Biochemist: A tryptophan stands out near the start of the target chain, where the binder sits. The target is a bacterial DUF4145 domain-containing protein, and its partner is a 94-residue minibinder.

Target: MKWDRVFPQGSSRSSLPPEVPDDVASDYKEASVVLPHSPKASAALSRRCLQTVLREAGGYKQYDLAKQIDAALDETDTRKALPLNAHTTLDAIRHIGNFAAHKITDKTTLELIDVEPHEAEFCLDVLDVLFEHYYVRPAQAQRAKDELNKKLVAAGKKPIP

Starting binder: MSEEMKEALNILAEYSGLGKVTAEMMEKVYIYYAIEGDNIKVQIKAPSGFGIGIKVLKSKAEKLLEQLRNAKTSEEATIAFAKFLKEAVEEAKQ

Co-folded model of the target and the binder:
């Protein structure tokens, strides 16, 4: 049985920001490609990708993903801490588990069905938000600083550190 | 929170068997469908762990799917799904 997502409308997962490191991007893309064929394999790849991002970009070196997530959520350094939307999205992933479903049958055309897990899609959506925070936004800030420093130097002024 | 969202959360609590469904639980939702002959399965899920699905005749879900394709927020999508769920259950009781 093939499920199609009707909400939210999908964005392409094949086009990642160039600021995302190659090894991270490779795992993300593989998880995305394999998702319709093996959701379980996709979830494993997505979790591994998330661990790499939290370790290498976030600096959270715990071996256990759950502890890495806790560390990122509890970050007290305001320069490193996740913004509210990323914090909320990452926190929610800790609650991925069995969904409650009730089946109503007999003498009707209506059936309530068991909900199938889509862990990989949740992880990939979390990764999208973390990519913005850890890779895109810092690179944008650095490019803006570099552009300002070019103007300062051209004017005979000292660049900002 | 809108009155429509309050009603939607009450509907979801009733049919999911949970005592309460909160706006926080439904802050971000994902809705999927699967065609199965003349029937269609539609499910709503949240990373919070909430989820419920329903199977109906395809013709009954056409309006819902159009509403969901046009929805801009998780609140709008949740409202549309909950109203559909209530209507489908009430029609099945007839």
């Amino acid at each position: 049985m093939k499920w199609d997502r009707v909400f939210p409308q999908g964005s392409s997962r094949s086009s990642l920001p160039p600021e995302v490191p190659d090894d991270v991007a490779s795992d993300y893309k593989e998880a995305s490609v394999v998702l319709p064929h093996s959701p379980k394999a996709s979830a494993a790849l997505s979790r591994r990708c998330l661990q790499t991002v939290l370790r290498e970009a976030g600096g959270y070196k715990q071996y256990d993903l759950a502890k890495q997530i806790d560390a990122a959520l509890d970050e007290t350094d305001t320069r490193k801490a996740l913004p509210l939307n990323a914090h909320t999205t990452l926190d929610a992933i800790r609650h991925i588990g069995n969904f409650a479903a009730h089946k109503i049958t007999d003498k009707t055309t209506l059936e309530l069905i068991d909900v199938e897990p889509h862990e990989a899609e949740f992880c990939l959506d979390v990764l999208d938000v973390l990519f913005e925070h850890y890779y895109v936004r810092p690179a944008q800030a650095q490019r803006a600083k570099d552009e300002l420093n070019k103007k300062l130097v051209a004017a005979g002024k000292k660049p900002i550190p | 929170m809108s009155e429509e969202m309050k009603e939607a959360l009450n509907i979801l609590a009733e049919y999911s068997g949970l005592g309460k469904v909160t706006a926080e639980m439904m802050e971000k939702v994902y809705i999927y469908y699967a065609i199965e002959g003349d029937n269609i399965k539609v499910q709503i899920k949240a990373p919070s762990g909430f989820g419920i699905g329903i199977k109906v005749l395809k013709s009954k879900a056409e309006k819902l799917l159009e509403q969901l394709r046009n929805a801009k927020t998780s609140e709008e999508a949740t409202i549309a799904f909950a109203k559909f769920l209530k209507e489908a259950v009430e029609e099945a009781k007839q």

Structural biologist: That is target Trp3. One binder strand pairs with the target backbone at Asp4, Val6 and Phe7, another at Glu111 and Ile113. All the structures and binding effects here are predicted, not measured.

Biochemist: What do the binder mutations E24Q, P47I, I54L and S59K do together?

Structural biologist: The modelled interaction gets stronger, making this design the current lead. In a binder loop, Ile47 keeps proline's contact with target Phe122 and adds target Ala92 and Ile93. Binder Leu54 retains target Leu110 but loses Leu112, while positions 24 and 59 make no lasting contact. No single mutation can take the credit.

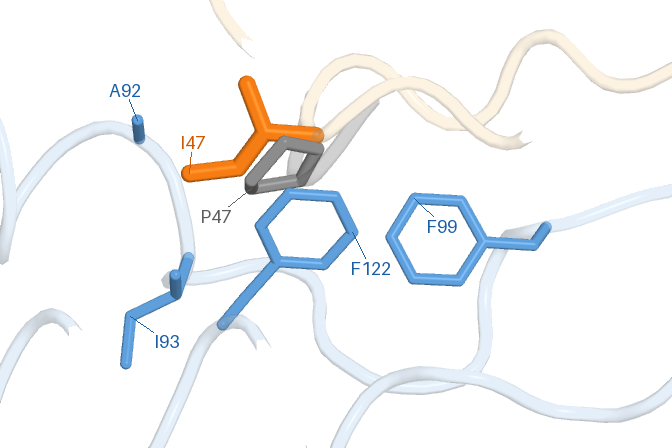
P47I, with the old side chain gray, the new one orange, and target Ala92, Ile93 and Phe122 blue. Each close-up shows one of several predicted models, with close polar atoms joined by dashes; the text goes by what most predictions agree on, which may be fewer bonds.

Biochemist: And K28N, Y32R, Q43N and L65V?

Structural biologist: They are computed to be very unfavorable, with no reliable pose. The original residues meet target Asp125, Glu121, Trp3 and Val6, respectively, so several contacts are at stake together.

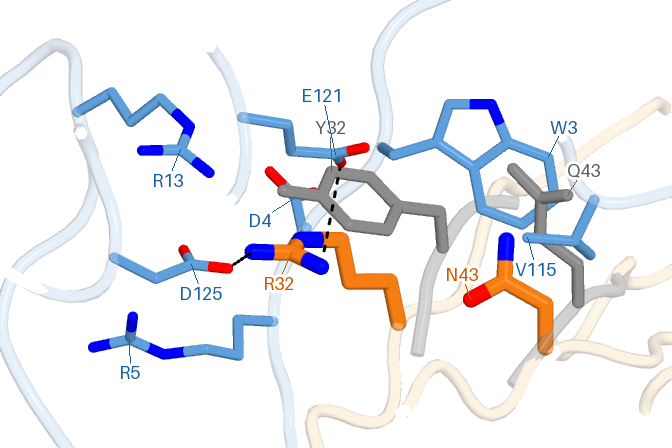
Y32R and Q43N with target Trp3, Arg5, Val115 and Glu121.

Biochemist: What about V89I?

Structural biologist: Predicted binding is essentially unchanged, and the current lead stays. Either side chain rests against target Leu110 from the binder's third helix.

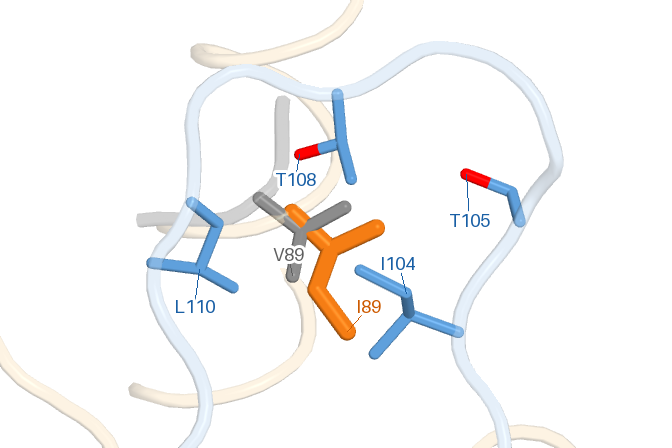
V89I near target Ile104 and Leu110.

Biochemist: How do I31L and K45L fare?

Structural biologist: The modelled interaction gets much stronger, and both carry forward. Binder Leu31 keeps the first strand's backbone pairing but stops packing against target Val6. On the second strand, Leu45 keeps target Val115 while losing lysine's contacts with Glu116 and His118. Other contacts come and go, and they don't readily explain the gain.

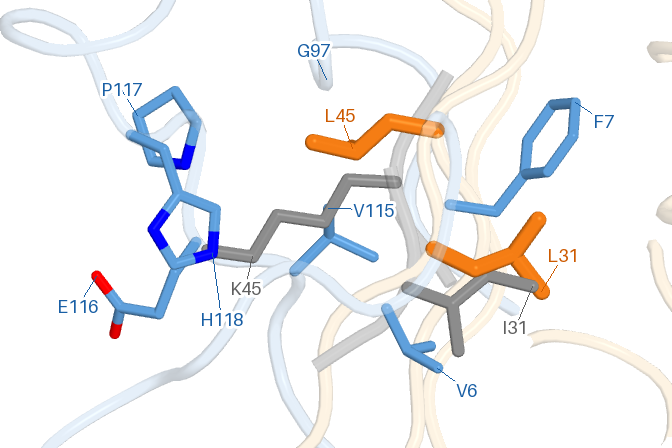
K45L and I31L with target Val6, Phe7, Val115 and His118.

Biochemist: Y15F with K28R?

Structural biologist: Predicted binding weakens, so neither is kept. Binder Tyr15 lies against target Ile104, whereas phenylalanine only grazes His102 and Lys103. Binder Arg28 gains a hydrogen bond to target Thr89, apparently without compensating.

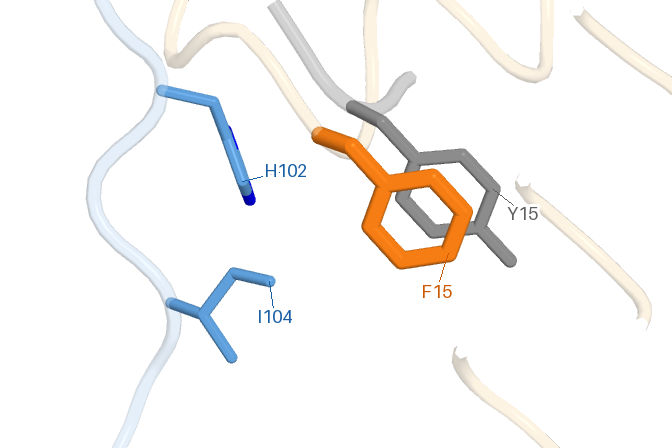
Y15F beside target His102 and Ile104.

Biochemist: What does A92V do in the binder's third helix?

Structural biologist: It is computed to be unfavorable, and alanine stays. Valine touches target Thr109 as well as Leu110, while binder Ile47 loses target Thr88. The contacts offer no clear cause.

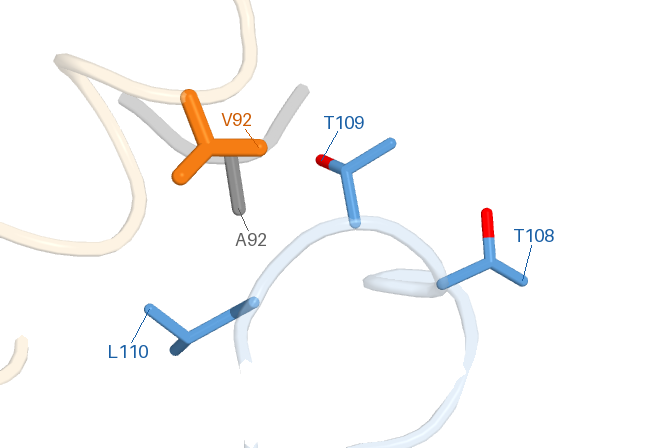
A92V with target Thr108, Thr109 and Leu110.

Biochemist: Suppose the design has L31Q and K55E.

Structural biologist: The prediction is far less favorable, and no dependable complex emerges. Binder Leu31 normally covers target Phe7, and binder Lys55 forms a salt bridge with target Glu111. Lost hydrophobic packing and charge repulsion are both plausible causes.

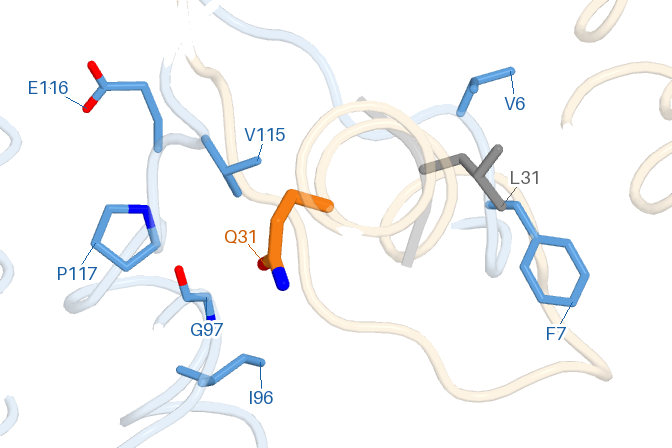
L31Q laid onto the earlier pose, near target Val6 and Phe7.

Biochemist: And Q43N with F50L?

Structural biologist: The modelled interaction gets much weaker. Binder Gln43 hydrogen-bonds to target His118 and the Glu116 backbone; asparagine still touches Trp3 and Val115 but makes neither bond, perhaps for lack of reach. Binder residue 50 only brushes target Phe99 either way, though it may contribute.

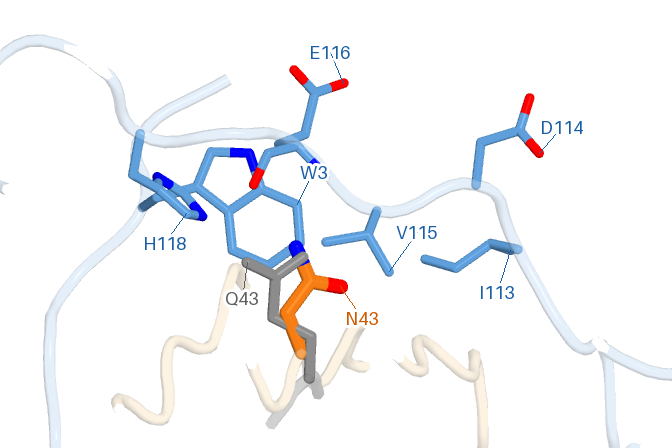
Q43N with target Trp3, Val115, Glu116 and His118.

Biochemist: What happens with L45E?

Structural biologist: It is computed to be favorable, and this design becomes the current lead. Where leucine meets only target Val115, glutamate also reaches Phe99, Pro117, His118 and Phe122, hydrogen-bonding to both the backbone and side chain of His118. Its carboxylate probably suits that spot by accepting hydrogen bonds, which leucine and lysine side chains cannot do.

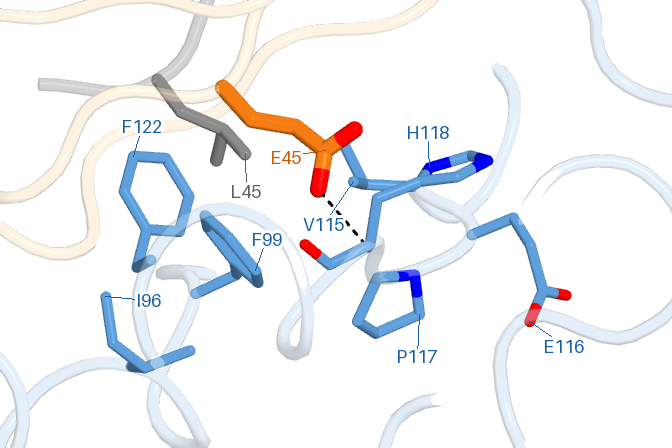
L45E among target Phe99, Val115, Pro117, His118 and Phe122.

Biochemist: How about I52R, on the third strand?

Structural biologist: Predicted binding falls sharply, with no settled pose. The isoleucine only skims target His102 and Val115, so lost contacts explain little. A long, charged side chain may be hard to accommodate there.

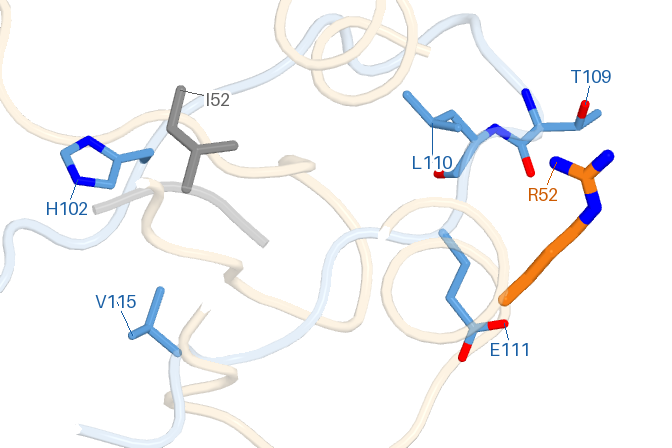
I52R laid onto the earlier pose, near target His102 and Val115.

Biochemist: Q43K and K55H?

Structural biologist: Together they make the modelled interaction much weaker. Binder Lys43 keeps the bond to the target's Glu116 backbone but loses the one to His118. Binder His55 still pairs with target Glu111, but a hydrogen bond replaces the salt bridge. Either loss could matter.

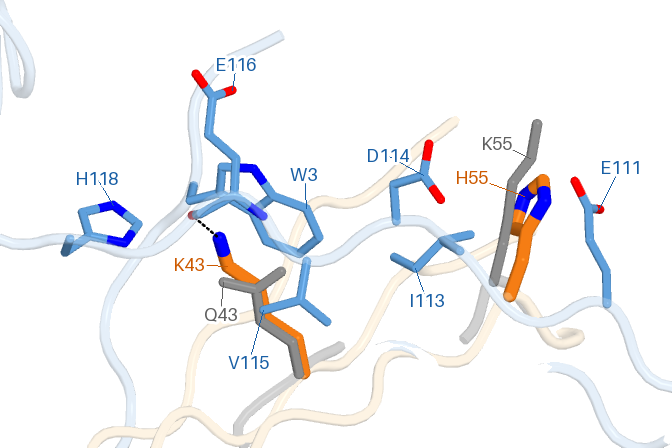
Q43K and K55H with target Trp3, Glu111, Glu116 and His118.

Biochemist: What of E36R plus G49L?

Structural biologist: That pair is computed to be strongly unfavorable, leaving the binder's placement uncertain. Binder Glu36 hardly reaches target Met1, and binder Gly49 lightly touches the target around Phe99. Leucine might crowd that stretch, but the contacts don't settle it.

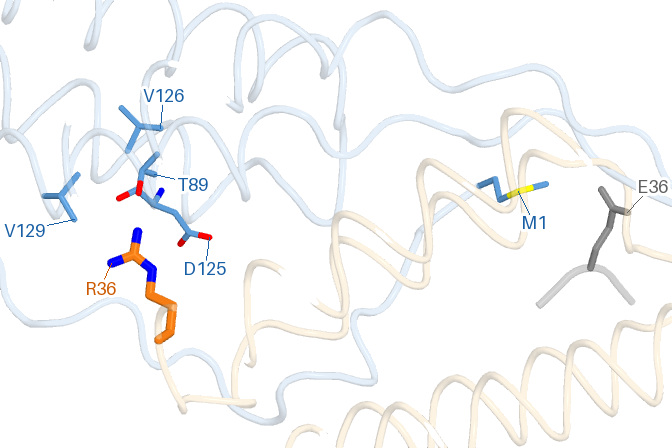
E36R laid onto the earlier pose, with target Met1 among the residues drawn.

Biochemist: Take Y32A, A34I, L54F and L85N together.

Structural biologist: Expected binding is far weaker, without a trustworthy pose. Alanine removes the binder ring that spans target Trp3, Asp4, Arg5, His118 and Glu121. The other mutations alter surfaces facing target Trp3 and Leu110, so the blame can't be assigned.

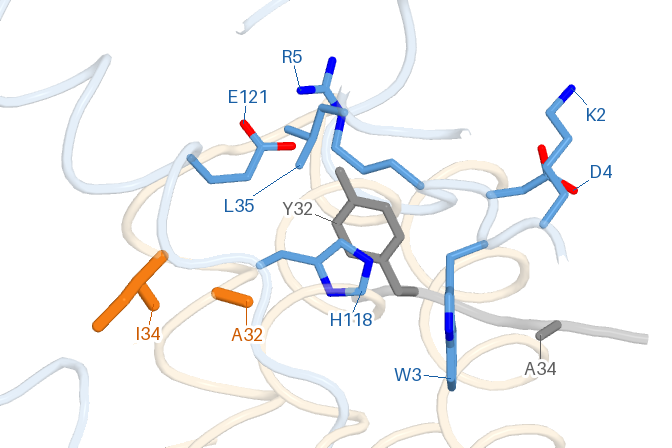
Y32A and A34I laid onto the earlier pose, with target Trp3, Arg5 and Glu121.

Biochemist: And S16N alone, in the first helix?

Structural biologist: The modelled interaction weakens greatly. Binder Ser16 nestles against target His102 and makes backbone hydrogen bonds with it and Lys103. Asparagine loses those bonds, and binder Tyr15 loses target Ile104, suggesting that a small residue lets this loop approach.

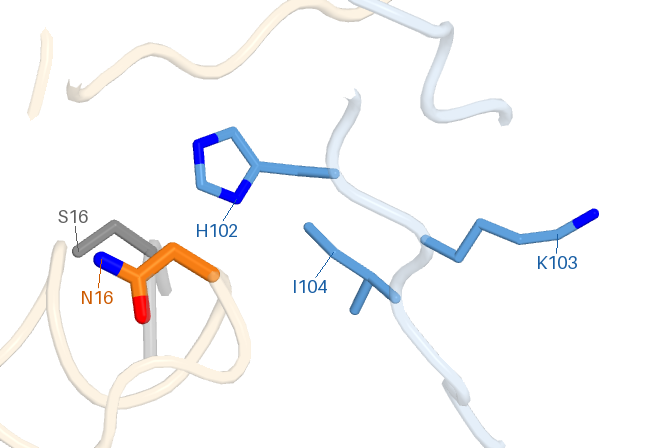
S16N beside target His102, Lys103 and Ile104.

Biochemist: What if L31I and I47P restore two starting residues?

Structural biologist: Predicted binding holds about level, so the current lead stands. Binder Ile31 regains packing against target Val6, and proline meets target Ala92 and Phe122 just as isoleucine does. Both positions seem tolerant of these swaps, unless the effects cancel.

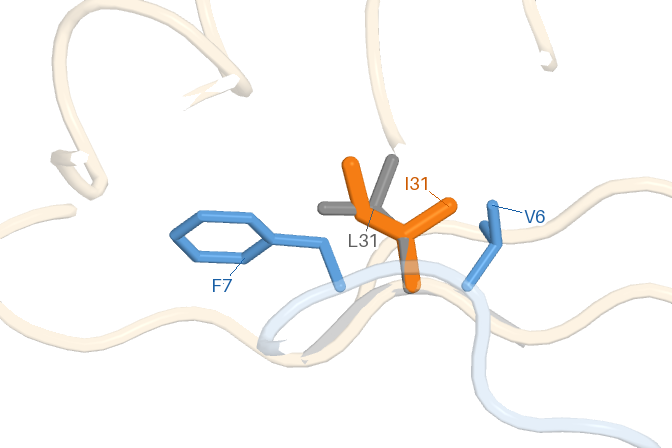
L31I with target Val6 and Phe7.

Biochemist: How does a design with K28R, Y32F, G53P and S74N do?

Structural biologist: It is computed to be far less favorable and has no convincing pose. Phenylalanine lacks the hydroxyl that binder Tyr32 offers target Glu121, and proline lacks the backbone NH that binder Gly53 can use in pairing with target Ile113. Both are suspects, but neither is isolated.

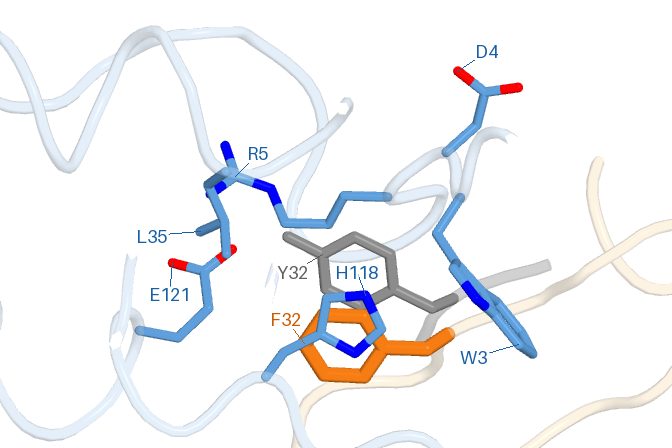
Y32F laid onto the earlier pose, with target Trp3, His118 and Glu121.

Biochemist: And Y32I, E45D, I47L and G49L?

Structural biologist: The modelled interaction gets much weaker, and the pose is unresolved. The binder loses its Tyr32 ring, and aspartate may be too short to reach target His118, though the two leucines could also contribute.

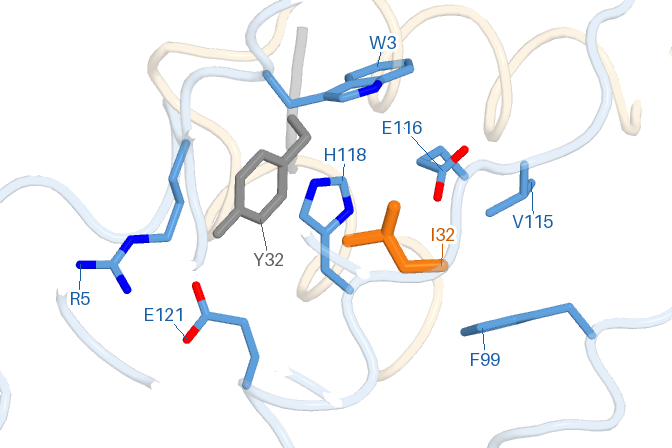
Y32I laid onto the earlier pose, with target Trp3, Arg5 and Glu121.

Biochemist: Which design comes out best overall?

Structural biologist: The one carrying E24Q, I31L, K45E, P47I, I54L and S59K relative to the start. Its predicted binding is much stronger than the starting binder's, and its interface is confidently modelled.

Best design: MSEEMKEALNILAEYSGLGKVTAQMMEKVYLYYAIEGDNIKVQIEAISGFGIGLKVLKKKAEKLLEQLRNAKTSEEATIAFAKFLKEAVEEAKQ

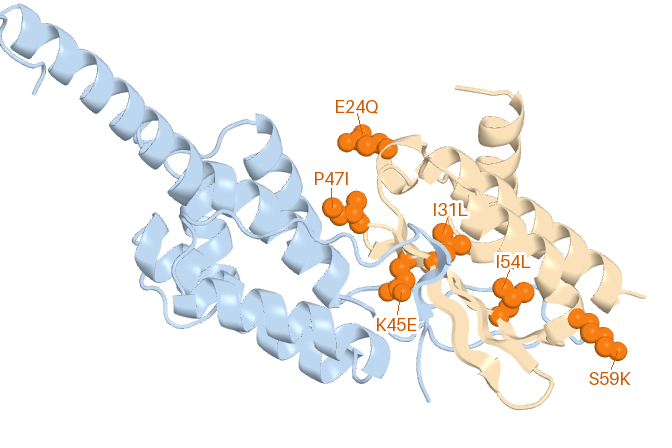
The whole final complex, with the target pale blue, the binder pale orange and side chains that differ from the start as orange spheres.

Biochemist: So what does this target want from a binder?

Structural biologist: The predictions favor backbone pairing on two fronts: binder positions 31 and 33 with the target's N-terminal strand, and 53 and 55 with target Ile113 and Glu111. Hydrophobic side chains support both, with leucine or isoleucine at binder 31 against target Phe7, and binder Leu54 and Ala92 against target Leu110.

Between them, the models favor polar side chains with enough reach. Binder Glu45, the only gain isolated by a single mutation, joins Gln43 in hydrogen-bonding to target His118. Binder Tyr30 and Tyr32 combine ring packing with bonds to target Asp125 and Glu121, and binder Lys55 complements the charge of target Glu111.

The predictions argue against enlarging binder Ser16 or Ala92, or placing arginine at 52. Less certainly, because those mutations come in groups, they disfavor replacing binder Tyr32, Gln43, Lys55 or the glycines at 49 and 53.